An arginine on a strand, with one glutamate just before it and another two residues after, marks this site on a DUF2622 domain-containing protein from an unclassified Cupriavidus. Nearby helices add small and hydrophobic side chains and a second arginine.

Target sequence: MQYLVRVTIHNGTGEEYAALHKQMEAISFHRYVRDGSTGKYSVLPDATYIGERAEDGGSIRDAVSRIAATCAPAKAAPEVFVTLSSGTWWSGLRQAA

The binder is an antibody Fv, made of the variable domains of a heavy chain (HC) and a light chain (LC).

Starting design: VH: EVQLVESGGGLVQPGGSLRLSCAASEFTVSDYFMSWVRQAPGKGLEWVSVILSSGSTHYADSVKGRFTISRDSSKNTLYLQMNSLRAEDTAVYYCARLNSSESLEYWGQGTLVTVSS VL: DIQMTQPPSPLFASVGDRVTITCRASQSVFDFLAWYQQKPGKAPKLLIYKADSLESGVPSRFSGSGSETEFTLTISSLQPDDFATYYCQQHLAFPLTFGQGTKVEIK

Co-folded model of the target and the binder:
Amino acid sequence: MQYLVRVTIHNGTGEEYAALHKQMEAISFHRYVRDGSTGKYSVLPDATYIGERAEDGGSIRDAVSRIAATCAPAKAAPEVFVTLSSGTWWSGLRQAA
Amino acid sequence: EVQLVESGGGLVQPGGSLRLSCAASEFTVSDYFMSWVRQAPGKGLEWVSVILSSGSTHYADSVKGRFTISRDSSKNTLYLQMNSLRAEDTAVYYCARLNSSESLEYWGQGTLVTVSS
Amino acid sequence: DIQMTQPPSPLFASVGDRVTITCRASQSVFDFLAWYQQKPGKAPKLLIYKADSLESGVPSRFSGSGSETEFTLTISSLQPDDFATYYCQQHLAFPLTFGQGTKVEIK
């Protein structure tokens, strides 16, 4: 199933978000989308990820919540939002290099 | 009952090629994540490759660039194309279907690939 | 890559014993861990997924516990059918990785 995941680390630093991006990539969640017609990549808004996994959304939410907490152990519990994605549309996104 | 039947194993020389097949029954191959896992004689299990429901693929570093996982929905069959084979590729190759926790729930019987001069 | 380590094999046991097999991950895998049983000449069989969920058709004497980096498979009362090799495997990240296996042998 394809999921969209949005994370907020309360008062998160650039270093904490960089660690989060790396950990999310390791579990197949990417900060970019590919335009099927052009092959070009666009960068999703801050701490927004899209990925394909077989697990249910609750399991994804729990894993991401633990990852974000590990990336920012001194901060309040992170905000995590997970939804199924059946299609994507975007505008105004930065193009990846 | 869910069944997976591998075929296409055999003896091949180093540098050779071989295509493995995994015929599936009682489910549609493209609805699930499907994986190849291998086991060298007397050794443990090693994950080889997966194809996701979308058709996206992932490979172990040891086989990247040499092996290609694919499927044919009309034949309900998973494939592993193995090129540039090496002695260390000698193993029993299993196909498996992943469950909703990405665990390998159903396995075939395996097919032996021997790479030897 | 996430390395999965099982302590030295084999593990000797008698019918009726309580058997525990451990597995350690090189980094947290949360509860994304599975256990497999394999007998000689046979394909592996899934026993436990998500660390502690029993697969359908698996006897209730099998149980899983642990989280993060330390996991245990327990056989509450070993039966003759349980002499086999047991593998742990993380399913958090690609590449999927297995422990080296723990063979349970008759004492």
């Amino acid at each position: 199933m394809q999921y969209l995941v949005r994370v907020t680390i309360h008062n998160g630093t650039g270093e904490e978000y960089a660690a989060l991006h790396k950990q999310m990539e390791a579990i197949s969640f990417h900060r970019y989308v590919r335009d099927g017609s052009t092959g070009k990549y666009s960068v999703l808004p801050d701490a927004t990820y899209i990925g394909e996994r077989a697990e249910d959304g609750g399991s994804i939410r729990d894993a991401v919540s633990r990852i974000a907490a590990t990336c920012a152990p001194a901060k309040a519990a992170p905000e995590v939002f997970v939804t199924l994605s059946s299609g994507t549309w975007w505008s105004g996104l930065r193009q990846a290099a | 009952e869910v069944q997976l039947v591998e075929s296409g194993g055999g003896l091949v020389q180093p540098g050779g090629s071989l295509r493995l097949s995994c015929a599936a029954s009682e489910f549609t191959v493209s609805d699930y994540f499907m994986s190849w896992v291998r086991q060298a004689p007397g050794k443990g299990l090693e994950w080889v490759s997966v194809i996701l429901s979308s058709g996206s693929t992932h490979y172990a570093d040891s086989v990247k660039g040499r092996f290609t996982i694919s499927r044919d929905s009309s034949k309900n069959t998973l494939y592993l194309q193995m090129n540039s084979l090496r002695a260390e590729d000698t193993a029993v190759y299993y196909c498996a279907r992943l469950n909703s926790s990405e665990s390998l729930e159903y396995w075939g019987q395996g097919t032996l690939v021997t790479v030897s001069s | 890559d996430i390395q999965m380590t099982q302590p030295p094999s084999p593990l000797f046991a008698s019918v009726g014993d309580r058997v525990t097999i451990t597995c350690r991950a090189s980094q947290s895998v949360f509860d994304f861990l599975a256990w497999y049983q394999q007998k000689p000449g046979k394909a592996p069989k899934l026993l436990i997924y998500k660390a502690d969920s029993l697969e359908s058709g698996v006897p209730s004497r099998f149980s899983g516990s642990g989280s993060e980096t330390e996991f245990t498979l327990t056989i509450s009362s070993l039966q003759p059918d349980d002499f086999a090799t047991y593998y742990c495997q993380q399913h958090l990240a690609f590449p999927l990785t297995f422990g080296q296996g723990t063979k349970v042998e008759i004492k």

Residues are numbered sequentially along each chain, without an antibody numbering scheme. Every structure and outcome here comes from computational prediction, and none is measured. Each variant is made from the best design so far, called the current lead, and compared with it.

## Variant 1: LC position 32

LC p.Phe32Tyr adds a hydroxyl to a CDR-L1 ring that rests against target Arg53, Glu55 and Ala63. Does it hurt predicted binding?

No, it helps, and this variant becomes the current lead. LC Tyr32 hydrogen-bonds to target Glu55 and still lies against Glu55 and Ala63, though no longer Arg53. Elsewhere, LC Ala93 meets target Ala26, while HC Glu102 stops packing against target Glu55, LC Lys50 loses its hydrogen bond to target Ser59, and LC Glu68 loses its salt bridge to target Arg66. Giving the carboxylate a donor while keeping the ring probably outweighs those losses.

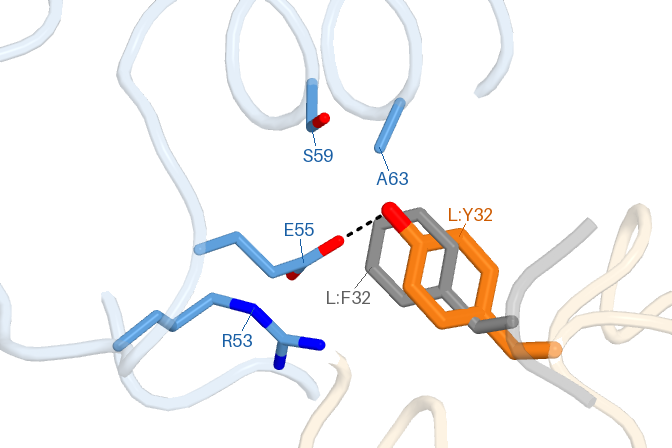
LC p.Phe32Tyr is shown with the old side chain in gray, the new one in orange, and target Arg53, Glu55, Ser59 and Ala63 in blue. Throughout, dashed lines are the polar contacts of just the one model drawn; a bond that most other predictions lack is treated as absent in the text.

## Variant 2: HC position 52

HC Leu52, in CDR-H2, leans on target Glu52. Is predicted binding weaker or stronger with HC p.Leu52Phe?

Weaker, so the current lead stays. The ring reaches target Ser28 as well as Glu52, and HC Ser53 gains a hydrogen bond to that glutamate. These added contacts do not explain the decline.

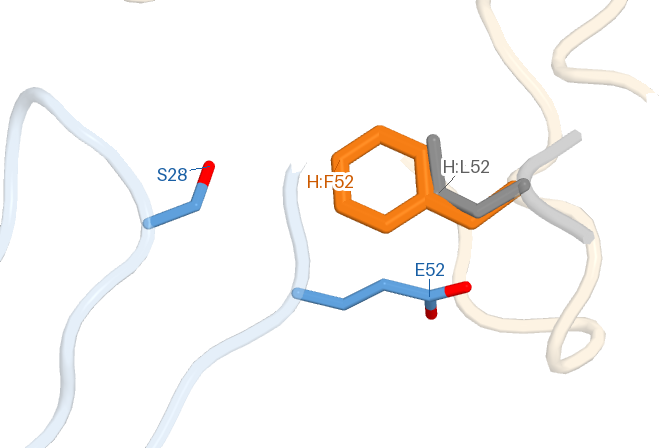
HC p.Leu52Phe appears beside target Ser28 and Glu52.

## Variant 3: HC positions 33 and 53

HC Phe33, in CDR-H1, lies across target Glu52, Arg53 and Ala54, and HC Ser53, in CDR-H2, makes a backbone hydrogen bond to target Glu52. Does combining HC p.Phe33Tyr and HC p.Ser53Arg gain or lose affinity?

It loses predicted affinity, and neither mutation is kept. HC Tyr33 retains the packing and hydrogen-bonds to the backbone of the same residues, while HC Arg53 preserves its backbone bond. LC Glu68 regains its salt bridge, but HC Glu102 no longer packs against target Arg53. Burying a hydroxyl or accommodating a long cation may be costly, but the two effects cannot be separated here.

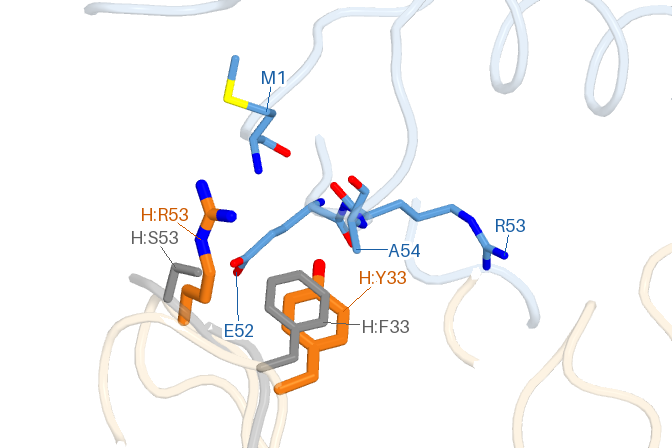
HC p.Phe33Tyr and HC p.Ser53Arg are drawn with target Met1, Glu52, Arg53 and Ala54.

## Variant 4: HC positions 53 and 54

HC Ser53 and Ser54 both hydrogen-bond to target Glu52 through their backbones, and HC Ser54 also uses its hydroxyl. Where does a variant with HC p.Ser53Tyr and HC p.Ser54Asn stand relative to the current lead?

Far behind in predicted binding, and it is dropped. The antibody cannot be placed reliably on the target, so there are no new contacts to read. The larger side chains may disturb the loop around the glutamate, or the hydroxyl of HC Ser54 may be missed.

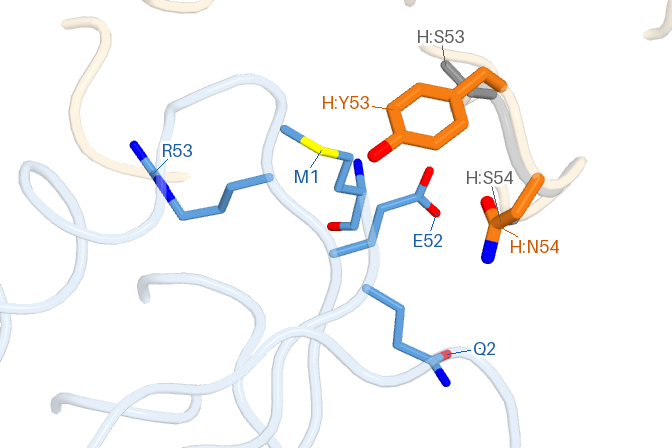
HC p.Ser53Tyr and HC p.Ser54Asn are laid onto the earlier design's pose, near target Met1, Gln2, Glu52 and Arg53.

## Variant 5: HC position 33

HC p.Phe33Ala puts a methyl group in place of the side chain covering target Glu52, Arg53 and Ala54. Does it help or hurt?

It hurts predicted binding badly, and phenylalanine stays. No dependable arrangement of the complex emerges. Alanine is probably too small to cover this stretch of the target.

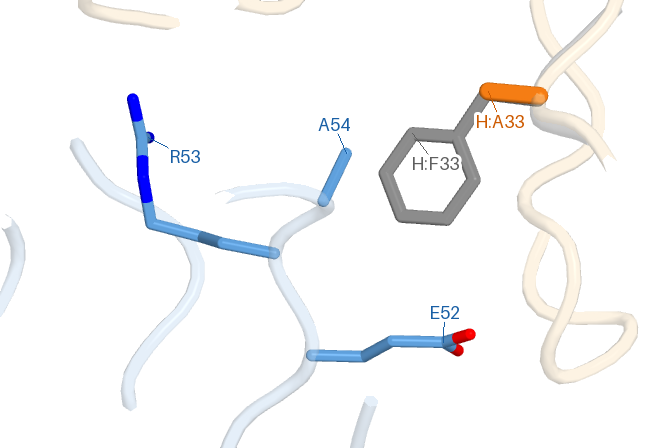
HC p.Phe33Ala is overlaid on the earlier design's pose with target Glu52, Arg53 and Ala54.

## Variant 6: HC position 53

HC Ser53 holds target Glu52 through a backbone hydrogen bond. Would you agree that HC p.Ser53Lys makes a better binder than the current lead?

The prediction disagrees: the two are about equal, and serine is retained. Lysine makes the same backbone bond and forms no salt bridge. A main-chain contact can plausibly survive a change of side chain, and a nearby opposite charge does not guarantee pairing.

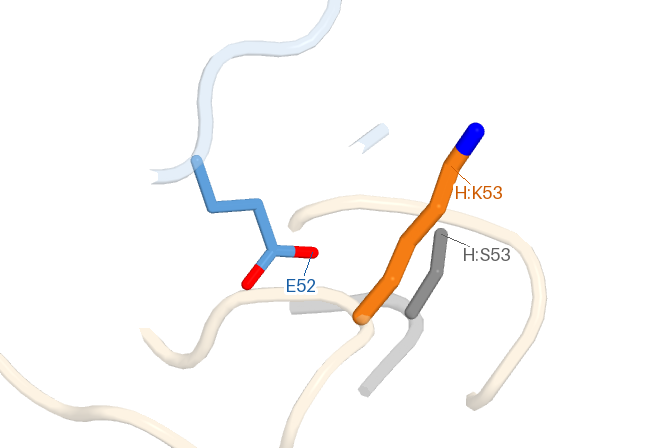
HC p.Ser53Lys is shown next to target Glu52.

## Variant 7: HC position 33

HC p.Phe33Leu swaps the aromatic ring over target Glu52, Arg53 and Ala54 for a branched hydrophobic group. Does binding suffer?

Yes, it is predicted to suffer greatly, and the mutation is discarded. The modelled placement is uncertain. Hydrophobicity alone seems insufficient here, and the breadth and flatness of the ring probably matter.

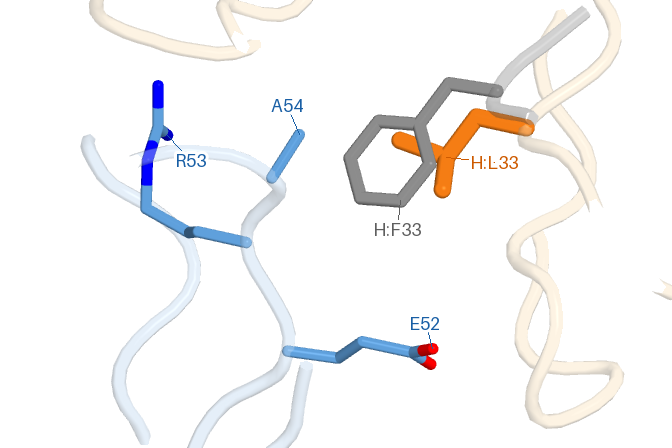
HC p.Phe33Leu appears with target Glu52, Arg53 and Ala54.

## Variant 8: LC position 32

LC Tyr32 hydrogen-bonds to target Glu55 and rests against Glu55 and Ala63. Is the binder weaker or stronger with LC p.Tyr32Asn?

Much weaker in the prediction, so tyrosine stays. The complex has no trustworthy geometry. Asparagine can donate a hydrogen bond, but it likely lacks the reach and packing surface of the ring.

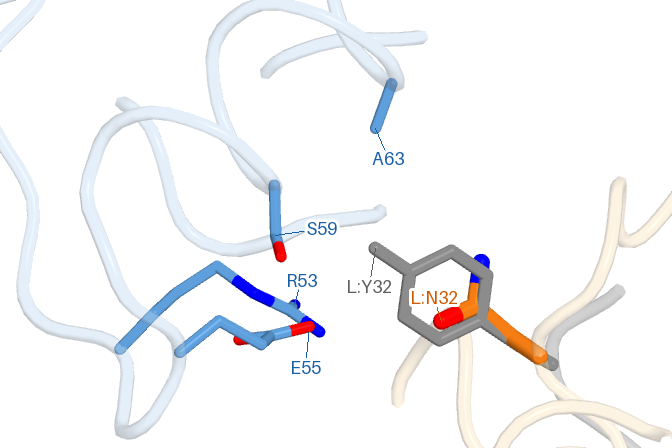
LC p.Tyr32Asn is drawn among target Arg53, Glu55, Ser59 and Ala63.

## Variant 9: LC position 92

LC Leu92, in CDR-L3, sits against target Ile27 and makes a backbone hydrogen bond to target Arg53. Does LC p.Leu92Ile gain or lose affinity compared with the current lead?

It loses computed affinity and is set aside. Both interactions persist, so the contacts offer no explanation. Branching closer to the backbone may suit this loop less well.

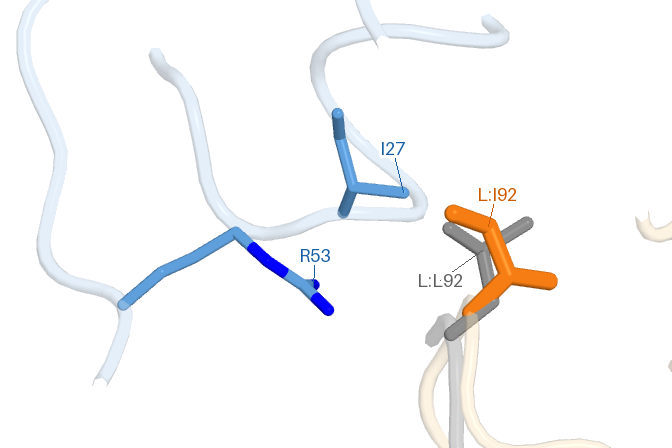
LC p.Leu92Ile is shown with target Ile27 and Arg53.

## Variant 10: HC position 101

HC Ser101, in CDR-H3, only grazes target Glu55. Where does HC p.Ser101Leu leave the binder relative to the current lead?

Behind it in predicted binding, so serine remains. Leucine makes similarly faint contact with the glutamate. It probably adds hydrophobic bulk in polar surroundings with little to bury it against.

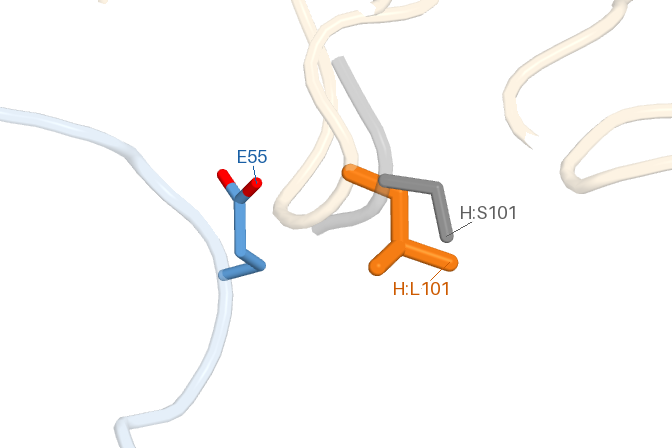
HC p.Ser101Leu appears near target Glu55.

## Variant 11: HC position 33

HC p.Phe33Asp puts a short acidic side chain where the ring meets target Glu52, Arg53 and Ala54. Does that help or hurt?

It hurts modelled binding severely and is not kept. No reliable binding mode is found. Although target Arg53 offers a positive charge, aspartate gives up the ring's surface and may be repelled by target Glu52.

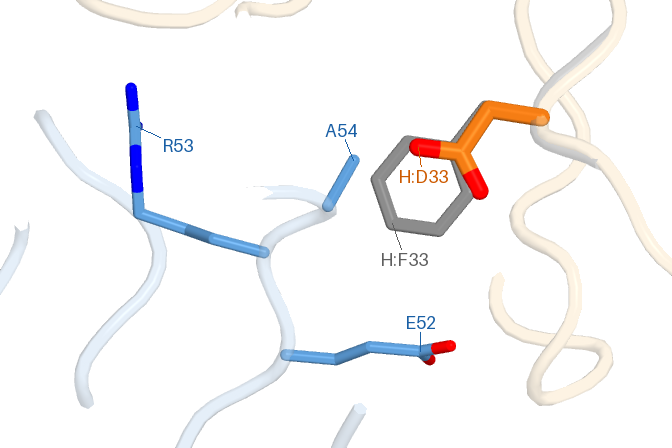
HC p.Phe33Asp is superimposed on the earlier design's pose beside target Glu52, Arg53 and Ala54.

## Variant 12: HC position 52 and LC position 94

HC Leu52 contacts target Glu52, while LC Phe94, in CDR-L3, just brushes target Ala26 and Ser28. Would you agree that HC p.Leu52Phe with LC p.Phe94Tyr improves on the current lead?

The prediction agrees, and both mutations are carried forward. HC Phe52 touches target Ser28 and Glu52, and LC Tyr94 forms a backbone-to-backbone hydrogen bond with target Ala26. The salt bridge from LC Glu68 to target Arg66 returns, while HC Ser53 loses its backbone bond to target Glu52.

This design differs from variant 2 only by LC Tyr94, so the tyrosine helps when HC Phe52 is present. Its new bond uses the main chain, suggesting a shift in how the loop sits. Whether it would help alone is untested.

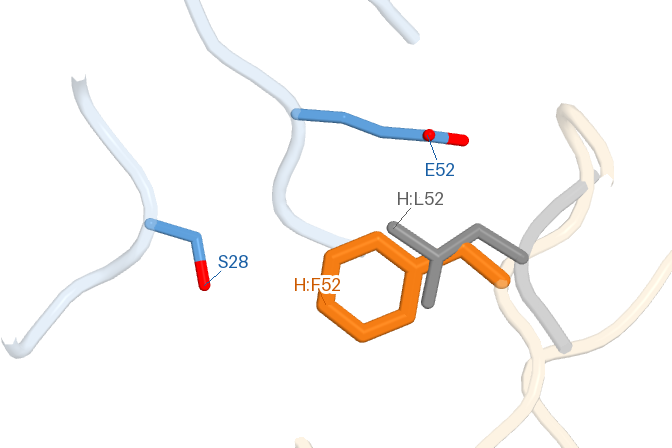
HC p.Leu52Phe is drawn with target Ser28 and Glu52.

## Variant 13: HC position 100 and LC position 93

HC Ser100, in CDR-H3, shares a main-chain hydrogen bond with target Glu55, and LC Ala93, in CDR-L3, nestles against target Ala26. Do HC p.Ser100Ala and LC p.Ala93Leu together hurt binding?

Yes, predicted binding suffers, and neither is kept. Both contacts survive, and HC His58 even gains a hydrogen bond to target Ser28, leaving the loss unexplained. Leucine may crowd the helix, or the serine hydroxyl may support its own loop.

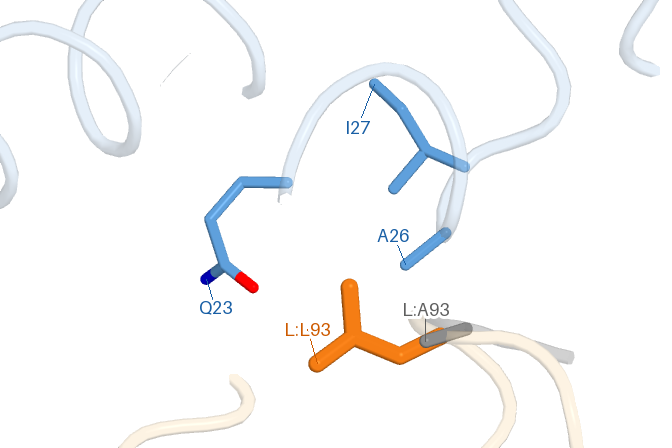
LC p.Ala93Leu is shown beside target Gln23, Ala26 and Ile27.

## Variant 14: LC positions 30 and 32

In CDR-L1, LC Phe30 lies against target Arg66 and Ile67, while LC Tyr32 engages target Glu55 and Ala63. Is binding weaker or stronger with LC p.Phe30His and LC p.Tyr32Leu?

It is predicted to be far weaker, and the current lead stands. The antibody's position is too uncertain to assign contacts. Histidine is more polar than phenylalanine, and leucine has neither ring nor hydroxyl, so either change could loosen the fit along the helix.

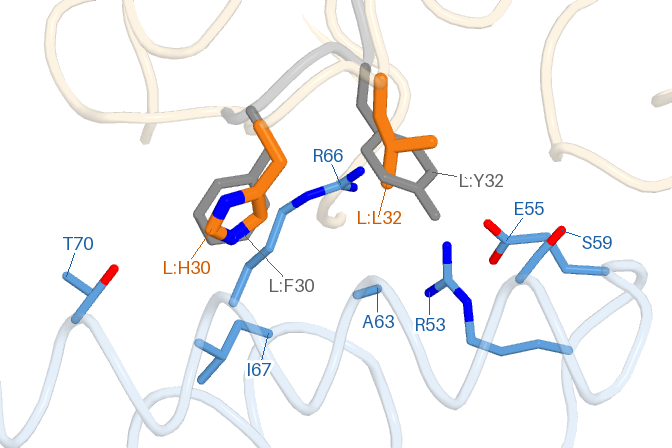
LC p.Phe30His and LC p.Tyr32Leu appear with target residues including Glu55, Ala63, Arg66 and Ile67.

## Variant 15: HC position 58

HC His58, in CDR-H2, makes only glancing contact with target Ser28. Does the HC p.His58Asn variant gain or lose affinity?

It gains predicted affinity and becomes the current lead. Asparagine has no consistent contact with the target. HC Ser53 recovers its backbone bond to target Glu52, and HC Phe52 stops touching target Ser28. The benefit is probably indirect, with the smaller residue letting the loop settle around the glutamate.

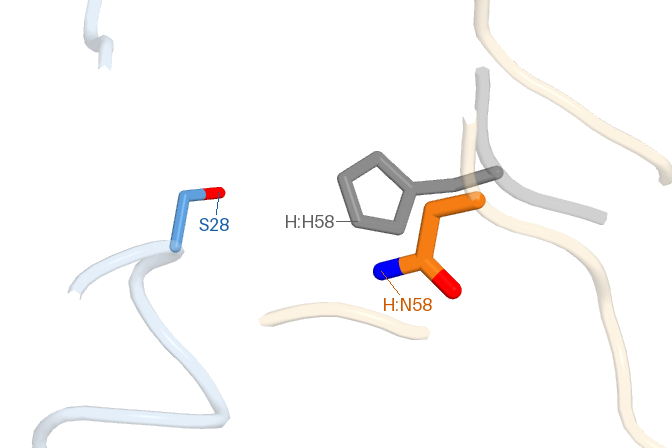
HC p.His58Asn is shown near target Ser28.

## Variant 16: HC position 101 and LC position 91

HC Ser101 skims target Glu55, and LC His91, in CDR-L3, now scarcely meets target Arg53. Where does a variant with HC p.Ser101Ile and LC p.His91Tyr stand against the current lead?

Far behind in predicted binding, and both mutations are dropped. HC Ile101 only brushes target Ala54 and Glu55. LC Tyr91 makes a backbone hydrogen bond to target Arg53, and LC Phe30 gains contact with target Ala63. None of this accounts for the fall. Isoleucine may be poorly suited here, as leucine is in variant 10, but the larger tyrosine could also contribute.

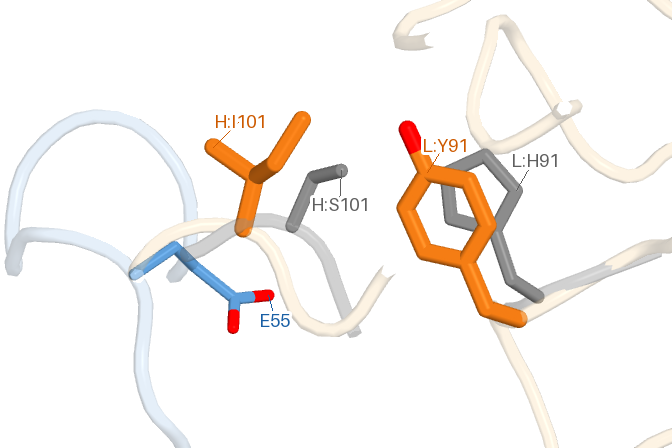
HC p.Ser101Ile and LC p.His91Tyr are drawn with target Glu55.

## The final design and the target's preferences

The best design overall is variant 15, which is predicted to bind far better than the start and has a confidently modelled interface. It carries HC p.Leu52Phe, HC p.His58Asn, LC p.Phe32Tyr and LC p.Phe94Tyr.

Final design: VH: EVQLVESGGGLVQPGGSLRLSCAASEFTVSDYFMSWVRQAPGKGLEWVSVIFSSGSTNYADSVKGRFTISRDSSKNTLYLQMNSLRAEDTAVYYCARLNSSESLEYWGQGTLVTVSS VL: DIQMTQPPSPLFASVGDRVTITCRASQSVFDYLAWYQQKPGKAPKLLIYKADSLESGVPSRFSGSGSETEFTLTISSLQPDDFATYYCQQHLAYPLTFGQGTKVEIK

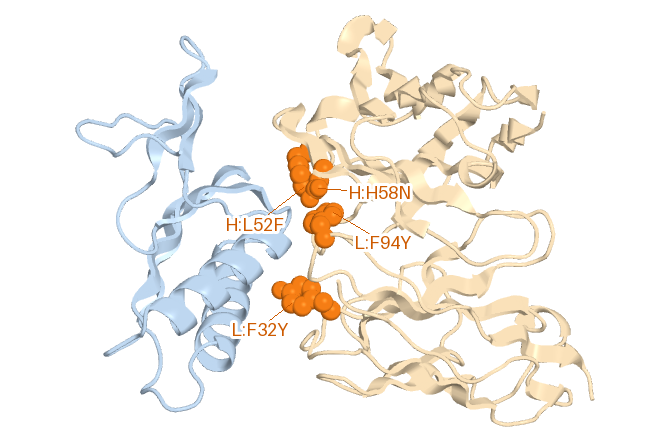
The whole final complex shows the target in pale blue and the binder in pale orange, with side chains that differ from the start as orange spheres.

The predictions favor aromatic rings against the target stretch from Glu52 to Glu55. HC position 33 does best with phenylalanine, while alanine, leucine and aspartate cost a great deal, and tyrosine is tested only in a losing pair. LC position 32 does best with tyrosine, which combines packing with a hydrogen bond to target Glu55.

Polar contacts surround those rings. HC Ser53 and Ser54 hold target Glu52, HC Ser100 pairs with the backbone of target Glu55, and HC Glu102 and LC Glu68 form salt bridges with target Arg53 and Arg66, respectively, though neither acid is varied. On the helices, the favored design sets LC Phe30 against target Arg66 and Ile67, LC Leu92 against target Ile27, and LC Ala93 against target Ala26. Near target Ser28, the predictions prefer LC Tyr94 alongside HC Phe52, and asparagine over histidine at HC position 58.

They argue against removing the ring at HC position 33 or LC position 32, enlarging HC Ser53 and Ser54 together, placing hydrophobic bulk at HC position 101, or using isoleucine at LC position 92. Extra contacts alone are a poor guide: the predictions favor flat rings on the charged stretch, with compact polar residues in the loops around them.